# Designing a minibinder for a Buttiauxella acetyltransferase

The starting design is a 63-residue minibinder of strands and loops, set against a GNAT family N-acetyltransferase from Buttiauxella.

Target: MSALKKQRIDLRLTDDDKSMIEEAAAMSNQTITQFMVASASERAAEIIEQHRRLLLNKESWNLVMDAISNPPAPNERLNRAVKRLQNMKETLPSNSLKRKVPYANVPGVTLGRLAVHKSLQGQEWGSTLVTHAMNVVYLASLAVGVHGMFVEAINARAKQFYLKLGFITLTGSNENSLFYPTKSIEKLFEDQ

Starting design: MKKLDEYEFEVDHNGDTLTFRETLFDDGKGLEVRLQVYDGDDLLAILPYRFFKDYEDFIIFNQ

The binder's fourth strand pairs with the target backbone between Thr110 and His117, and its fifth with Leu54 and Leu56. Hydrophobic side chains rest on the target helix spanning Trp125 to Ala140.

All structures, gains, losses and ties here are computed, not measured. Mutated residues are the binder's, and the residues they touch are the target's.

## Variant 1

Problem: Asp54, in a loop, only grazes Pro107. How does asparagine in its place alter recognition of the target?

Solution: Predicted recognition is essentially unchanged, so the starting design stays. Asparagine also just brushes Pro107, suggesting that this charge matters little.

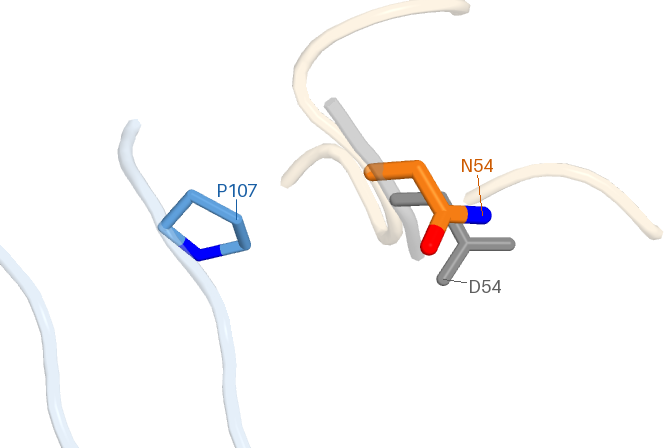
Asparagine in place of Asp54 near Pro107, with the old side chain gray, the new orange and the target blue. Throughout, dashed lines are the polar contacts of just the one model drawn; only those that persist from model to model count as bonds in the text.

## Variant 2

Problem: His13 hydrogen-bonds to Gln123 and touches Trp125. Leu44 and Ile46 pair with the backbone of His117 and Ala115. Evaluate proline, valine and leucine in their respective places: better, worse or equivalent?

Solution: Equivalent, as modelled, and not kept. Pro13 gives up Gln123 but touches Met88 and Trp125. The fourth strand's pairing survives, which may explain the tie.

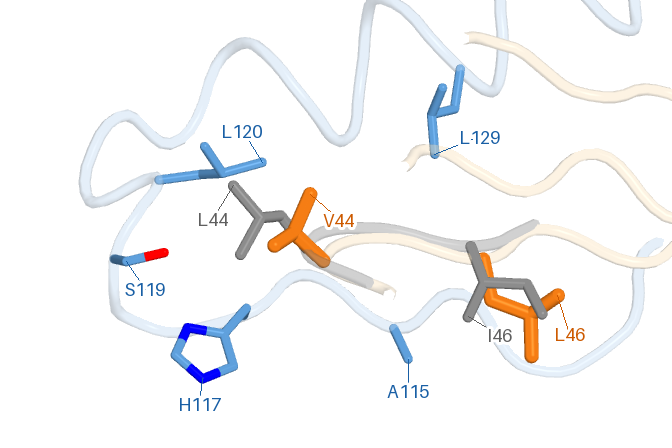
Valine and leucine in place of Leu44 and Ile46, with target Ala115, His117 and Leu120.

## Variant 3

Problem: On the first strand, Phe9 rests on Thr91 and Leu92, and His13 on Gln123 and Trp125. What's the verdict on tyrosine in place of Phe9 and asparagine in place of His13?

Solution: Favourable: predicted binding improves, and both are kept. Tyr9 lies against Thr91 and Pro93 and hydrogen-bonds to Asn95, while Asn13 bonds to Gln123 and Trp125. The added polar contacts may help, though neither mutation is tested alone.

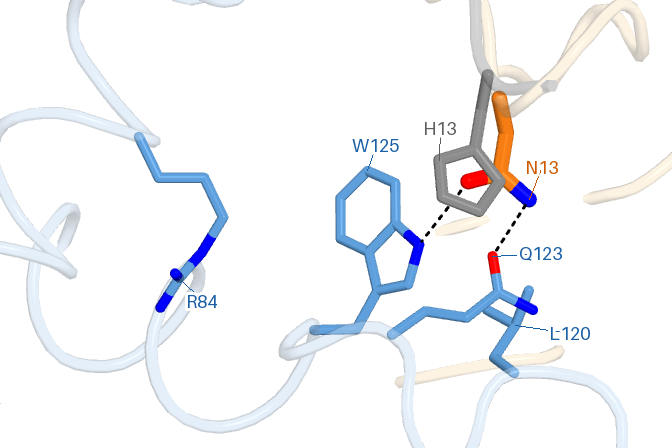
Asparagine in place of His13, with target Gln123 and Trp125.

## Variant 4

Problem: Arg50 pairs with the Thr110 backbone and sits near the like-charged target Arg52. Glu56 makes a backbone hydrogen bond to Arg53. How do glutamate in place of Arg50 and tyrosine in place of Glu56 alter recognition?

Solution: Predicted recognition worsens, so both are dropped. Glu50 gains a salt bridge to Arg52, but Tyr56 loses the Arg53 bond, a loss that may outweigh the better charge match.

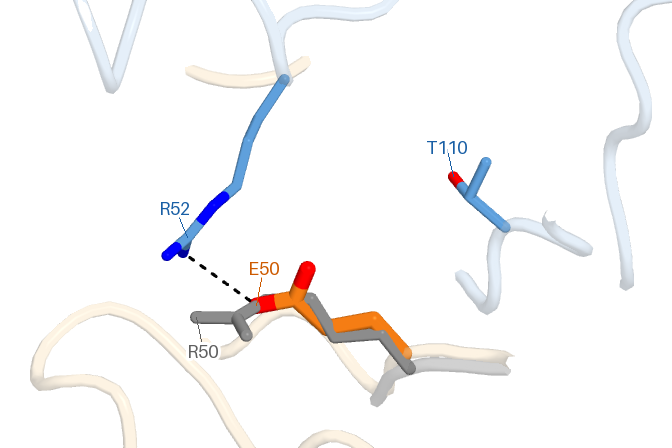
Glutamate in place of Arg50, with target Arg52 and Thr110.

## Variant 5

Problem: Asn14 hydrogen-bonds to Gln123, Pro48 pairs with Gly112, and Phe52 pairs with Gly108 and touches Thr110. Evaluate arginine, isoleucine and tyrosine in their respective places.

Solution: A better binder is predicted, and all three join the best design so far. Arg14 leans on Gln123, and Tyr52 adds a hydrogen bond to the Gln50 backbone. Ile48, with the backbone NH that proline lacks, extends the pairing to Arg113. Any of these could contribute.

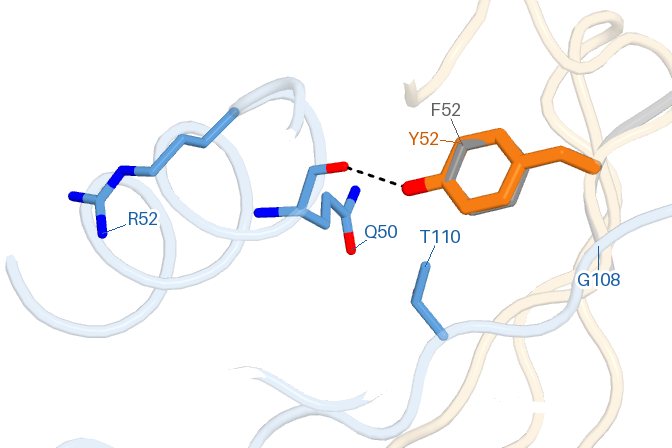
Tyrosine in place of Phe52, with target Gln50, Gly108 and Thr110.

## Variant 6

Problem: Leu4 has no lasting contact, Glu22 skims Leu97 and His132, and Phe58 nestles against Gly108, Thr110 and Phe150. What's the verdict on glutamate, serine and histidine in their respective places?

Solution: Unfavourable, with weaker predicted binding, so none is kept. Glu4 forms a salt bridge with Lys100, and Ser22 stays peripheral. The more polar His58 retains backbone pairing with Leu54 but loses the ring's packing, a plausible cost.

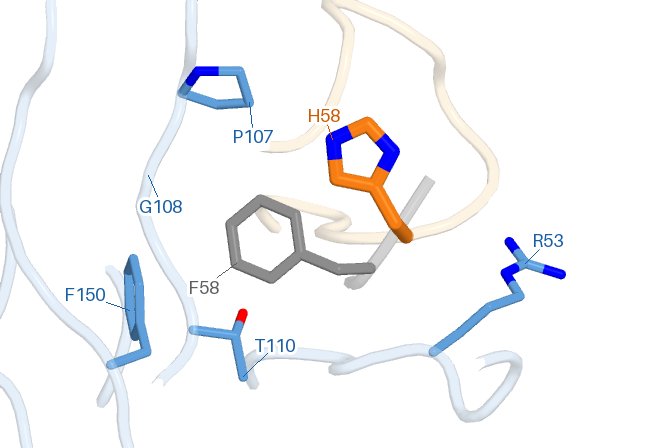
Histidine in place of Phe58, with target Gly108, Thr110 and Phe150.

## Variant 7

Problem: Lys29, in a loop, brushes Tyr103, and Leu44 lies on His117 and Leu120. How do leucine in place of Lys29 and phenylalanine in place of Leu44 alter recognition?

Solution: Modelled recognition worsens, and both are discarded. Leu29 touches Arg52, and Phe44 keeps leucine's partners. These contacts do not explain the decline.

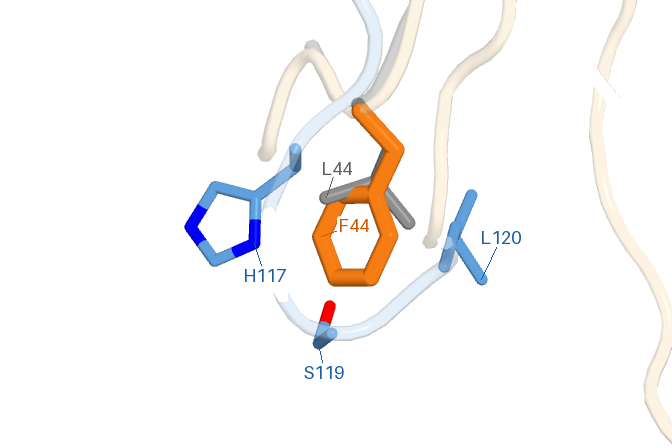
Phenylalanine in place of Leu44, with target His117 and Leu120.

## Variant 8

Problem: Asp12 makes no steady contact, and Arg50 pairs with Thr110. Evaluate leucine in place of Asp12 and asparagine in place of Arg50.

Solution: Equivalent in the prediction, so the best design so far stands. Leu12 stays out of contact and Asn50 preserves the backbone bond, which probably matters more than arginine's charge.

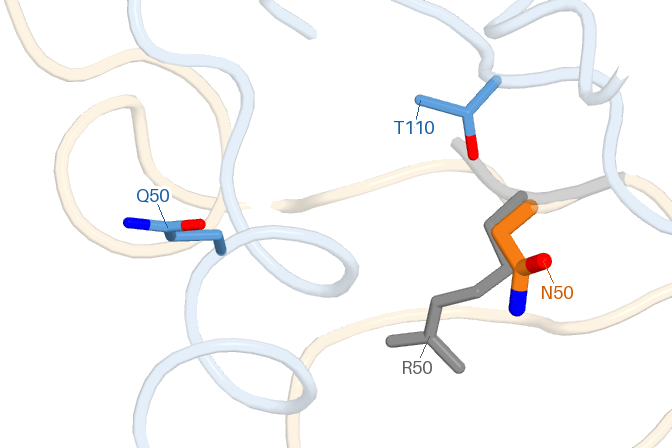
Asparagine in place of Arg50, with target Gln50 and Thr110.

## Variant 9

Problem: Ile59, on the fifth strand, sits against Leu56 and Phe150. What's the verdict on proline in its place?

Solution: Unfavourable: weaker binding is expected, and isoleucine stays. Pro59 touches Arg53 and Leu54 instead, and the binder's Phe58 loses its backbone bond to Leu54. Proline's constrained backbone probably distorts the strand.

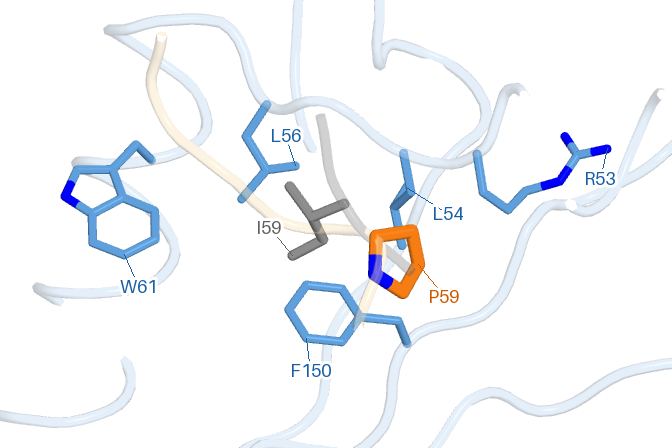
Proline in place of Ile59, with target Arg53, Leu54, Leu56 and Phe150.

## Variant 10

Problem: Val11, on the first strand, hardly reaches Trp125. How does phenylalanine in its place alter recognition?

Solution: Predicted recognition improves, and Phe11 is carried forward. The ring packs against Leu92 and Trp125, apparently filling hydrophobic space that valine cannot span. The binder's Glu22 also gains contacts with Ser94 and Asn95.

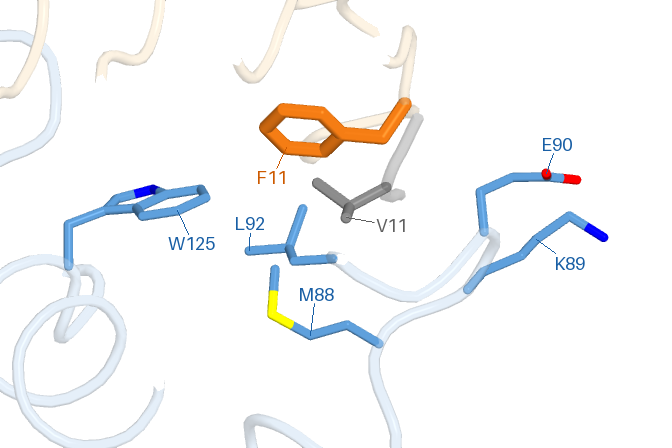
Phenylalanine in place of Val11, with target Leu92 and Trp125.

## Variant 11

Problem: Tyr52 pairs with Gly108 and rests on Thr110, while Ile59 touches Leu56 and Phe150. Evaluate arginine in place of Tyr52 and valine in place of Ile59.

Solution: Equivalent, as computed, and not adopted. The binder's Arg52 keeps the pairing and trades Thr110 for a hydrogen bond to the Gln50 backbone. Val59 retains Leu56 but loses Phe150. Gains and losses may cancel.

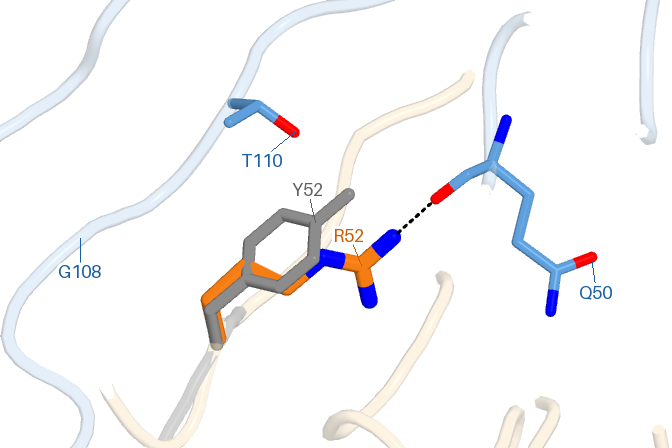
Arginine in place of Tyr52, with target Gln50, Gly108 and Thr110.

## Variant 12

Problem: Tyr52 still lies against Gly108 and Thr110. What's the verdict on isoleucine in its place?

Solution: Unfavourable, with weaker modelled binding, so tyrosine stays. Ile52 keeps both partners, leaving the cause unclear. A short, branched side chain may suit this site less than a longer one.

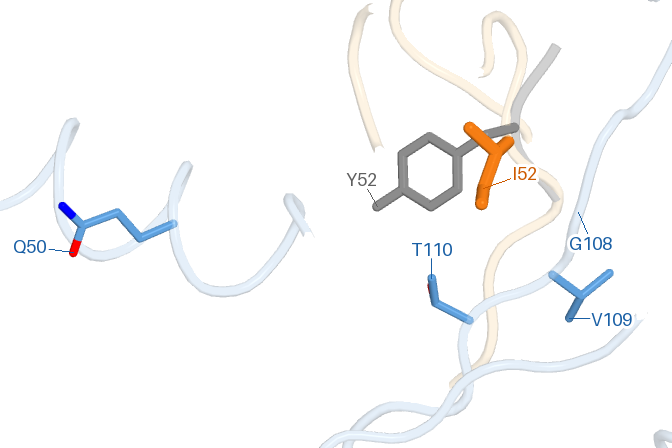
Isoleucine in place of Tyr52, with target Gly108 and Thr110.

## Variant 13

Problem: Tyr55, in a loop, touches Trp61, Pro107 and Phe150 and hydrogen-bonds to His147. How does aspartate in its place alter recognition?

Solution: Predicted recognition worsens, and the mutation is dropped. Asp55 holds no steady contact. A small, charged side chain probably cannot replace a ring on this largely nonpolar patch.

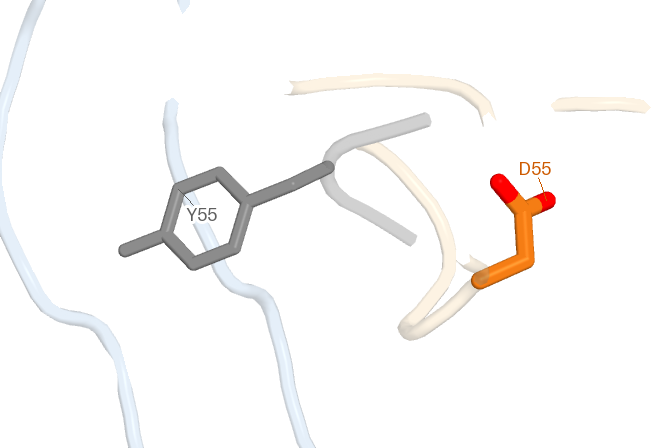
Aspartate in place of Tyr55, with the old binder laid onto the new pose and no target residue near enough to draw.

## Variant 14

Problem: Tyr49 covers Leu111, Ala133 and Val136. Phe51 sits among Val106, Val109, Val136, Val137 and Ala140, and Ile59 touches Leu56 and Phe150. Evaluate arginine, tryptophan and phenylalanine in their respective places.

Solution: A far worse binder is predicted, and none is kept. Arg49 and Trp51 both lose Val136, although Trp51 adds Val101 and Phe59 adds Trp61 and Pro107. Charge on a hydrophobic surface or crowding by larger rings could be responsible.

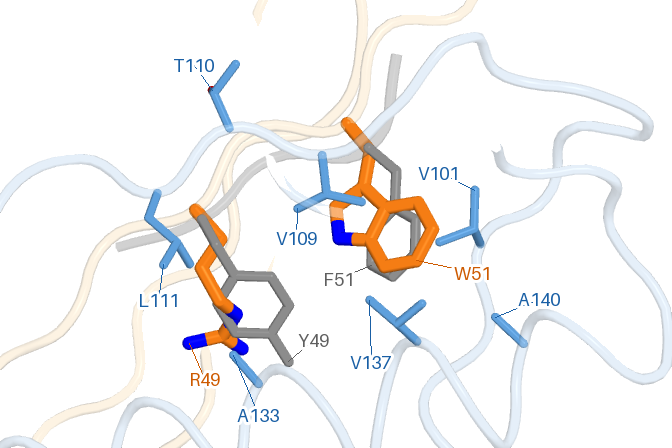
Arginine and tryptophan in place of Tyr49 and Phe51, with target Val109, Leu111, Ala133 and Val137.

## Variant 15

Problem: Glu22 hydrogen-bonds to Asn95 and Ser96, Glu56 bonds to Arg53, and Phe58 rests on Gly108, Thr110 and Phe150. What's the verdict on asparagine, tyrosine and isoleucine in their respective places?

Solution: Strongly unfavourable, with much weaker predicted binding, so all are dropped. Asn22 and Tyr56 lose those bonds, and Ile58 exchanges Thr110 for Pro107. The losses probably add up, but their shares are unknown.

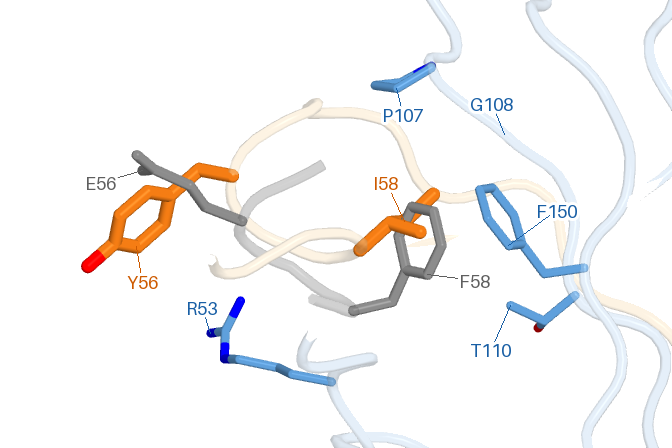
Tyrosine and isoleucine in place of Glu56 and Phe58, with target Arg53, Pro107, Thr110 and Phe150.

## The resulting design

The best overall is variant 10, carrying Tyr9, Phe11, Asn13, Arg14, Ile48 and Tyr52. It is predicted to bind far better than the starting design, with a confidently modelled interface.

Final design: MKKLDEYEYEFDNRGDTLTFRETLFDDGKGLEVRLQVYDGDDLLAILIYRFYKDYEDFIIFNQ

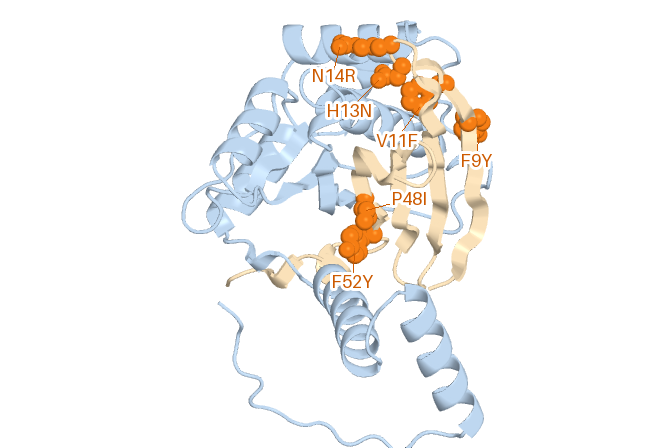
The final complex, with the target pale blue, the binder pale orange and the mutated side chains as orange spheres.

## What this target wants

The predictions favour backbone pairing along binder positions 44 to 52 and 58 to 62, with no proline at 59. Single mutations support phenylalanine at 11 against target Leu92 and Trp125, tyrosine over isoleucine at 52, and tyrosine over aspartate at 55 beside target Trp61, His147 and Phe150.

Less certainly, since the evidence comes from grouped mutations, they favour the binder's Tyr49, Phe51 and Phe58 for hydrophobic packing, Ile48 for pairing, and Tyr9, Asn13, Glu22 and Glu56 at the polar margins. Binder positions 12, 50 and 54 appear tolerant.

The models argue against putting charge on hydrophobic patches, or giving up packing and hydrogen bonds in exchange for a new salt bridge.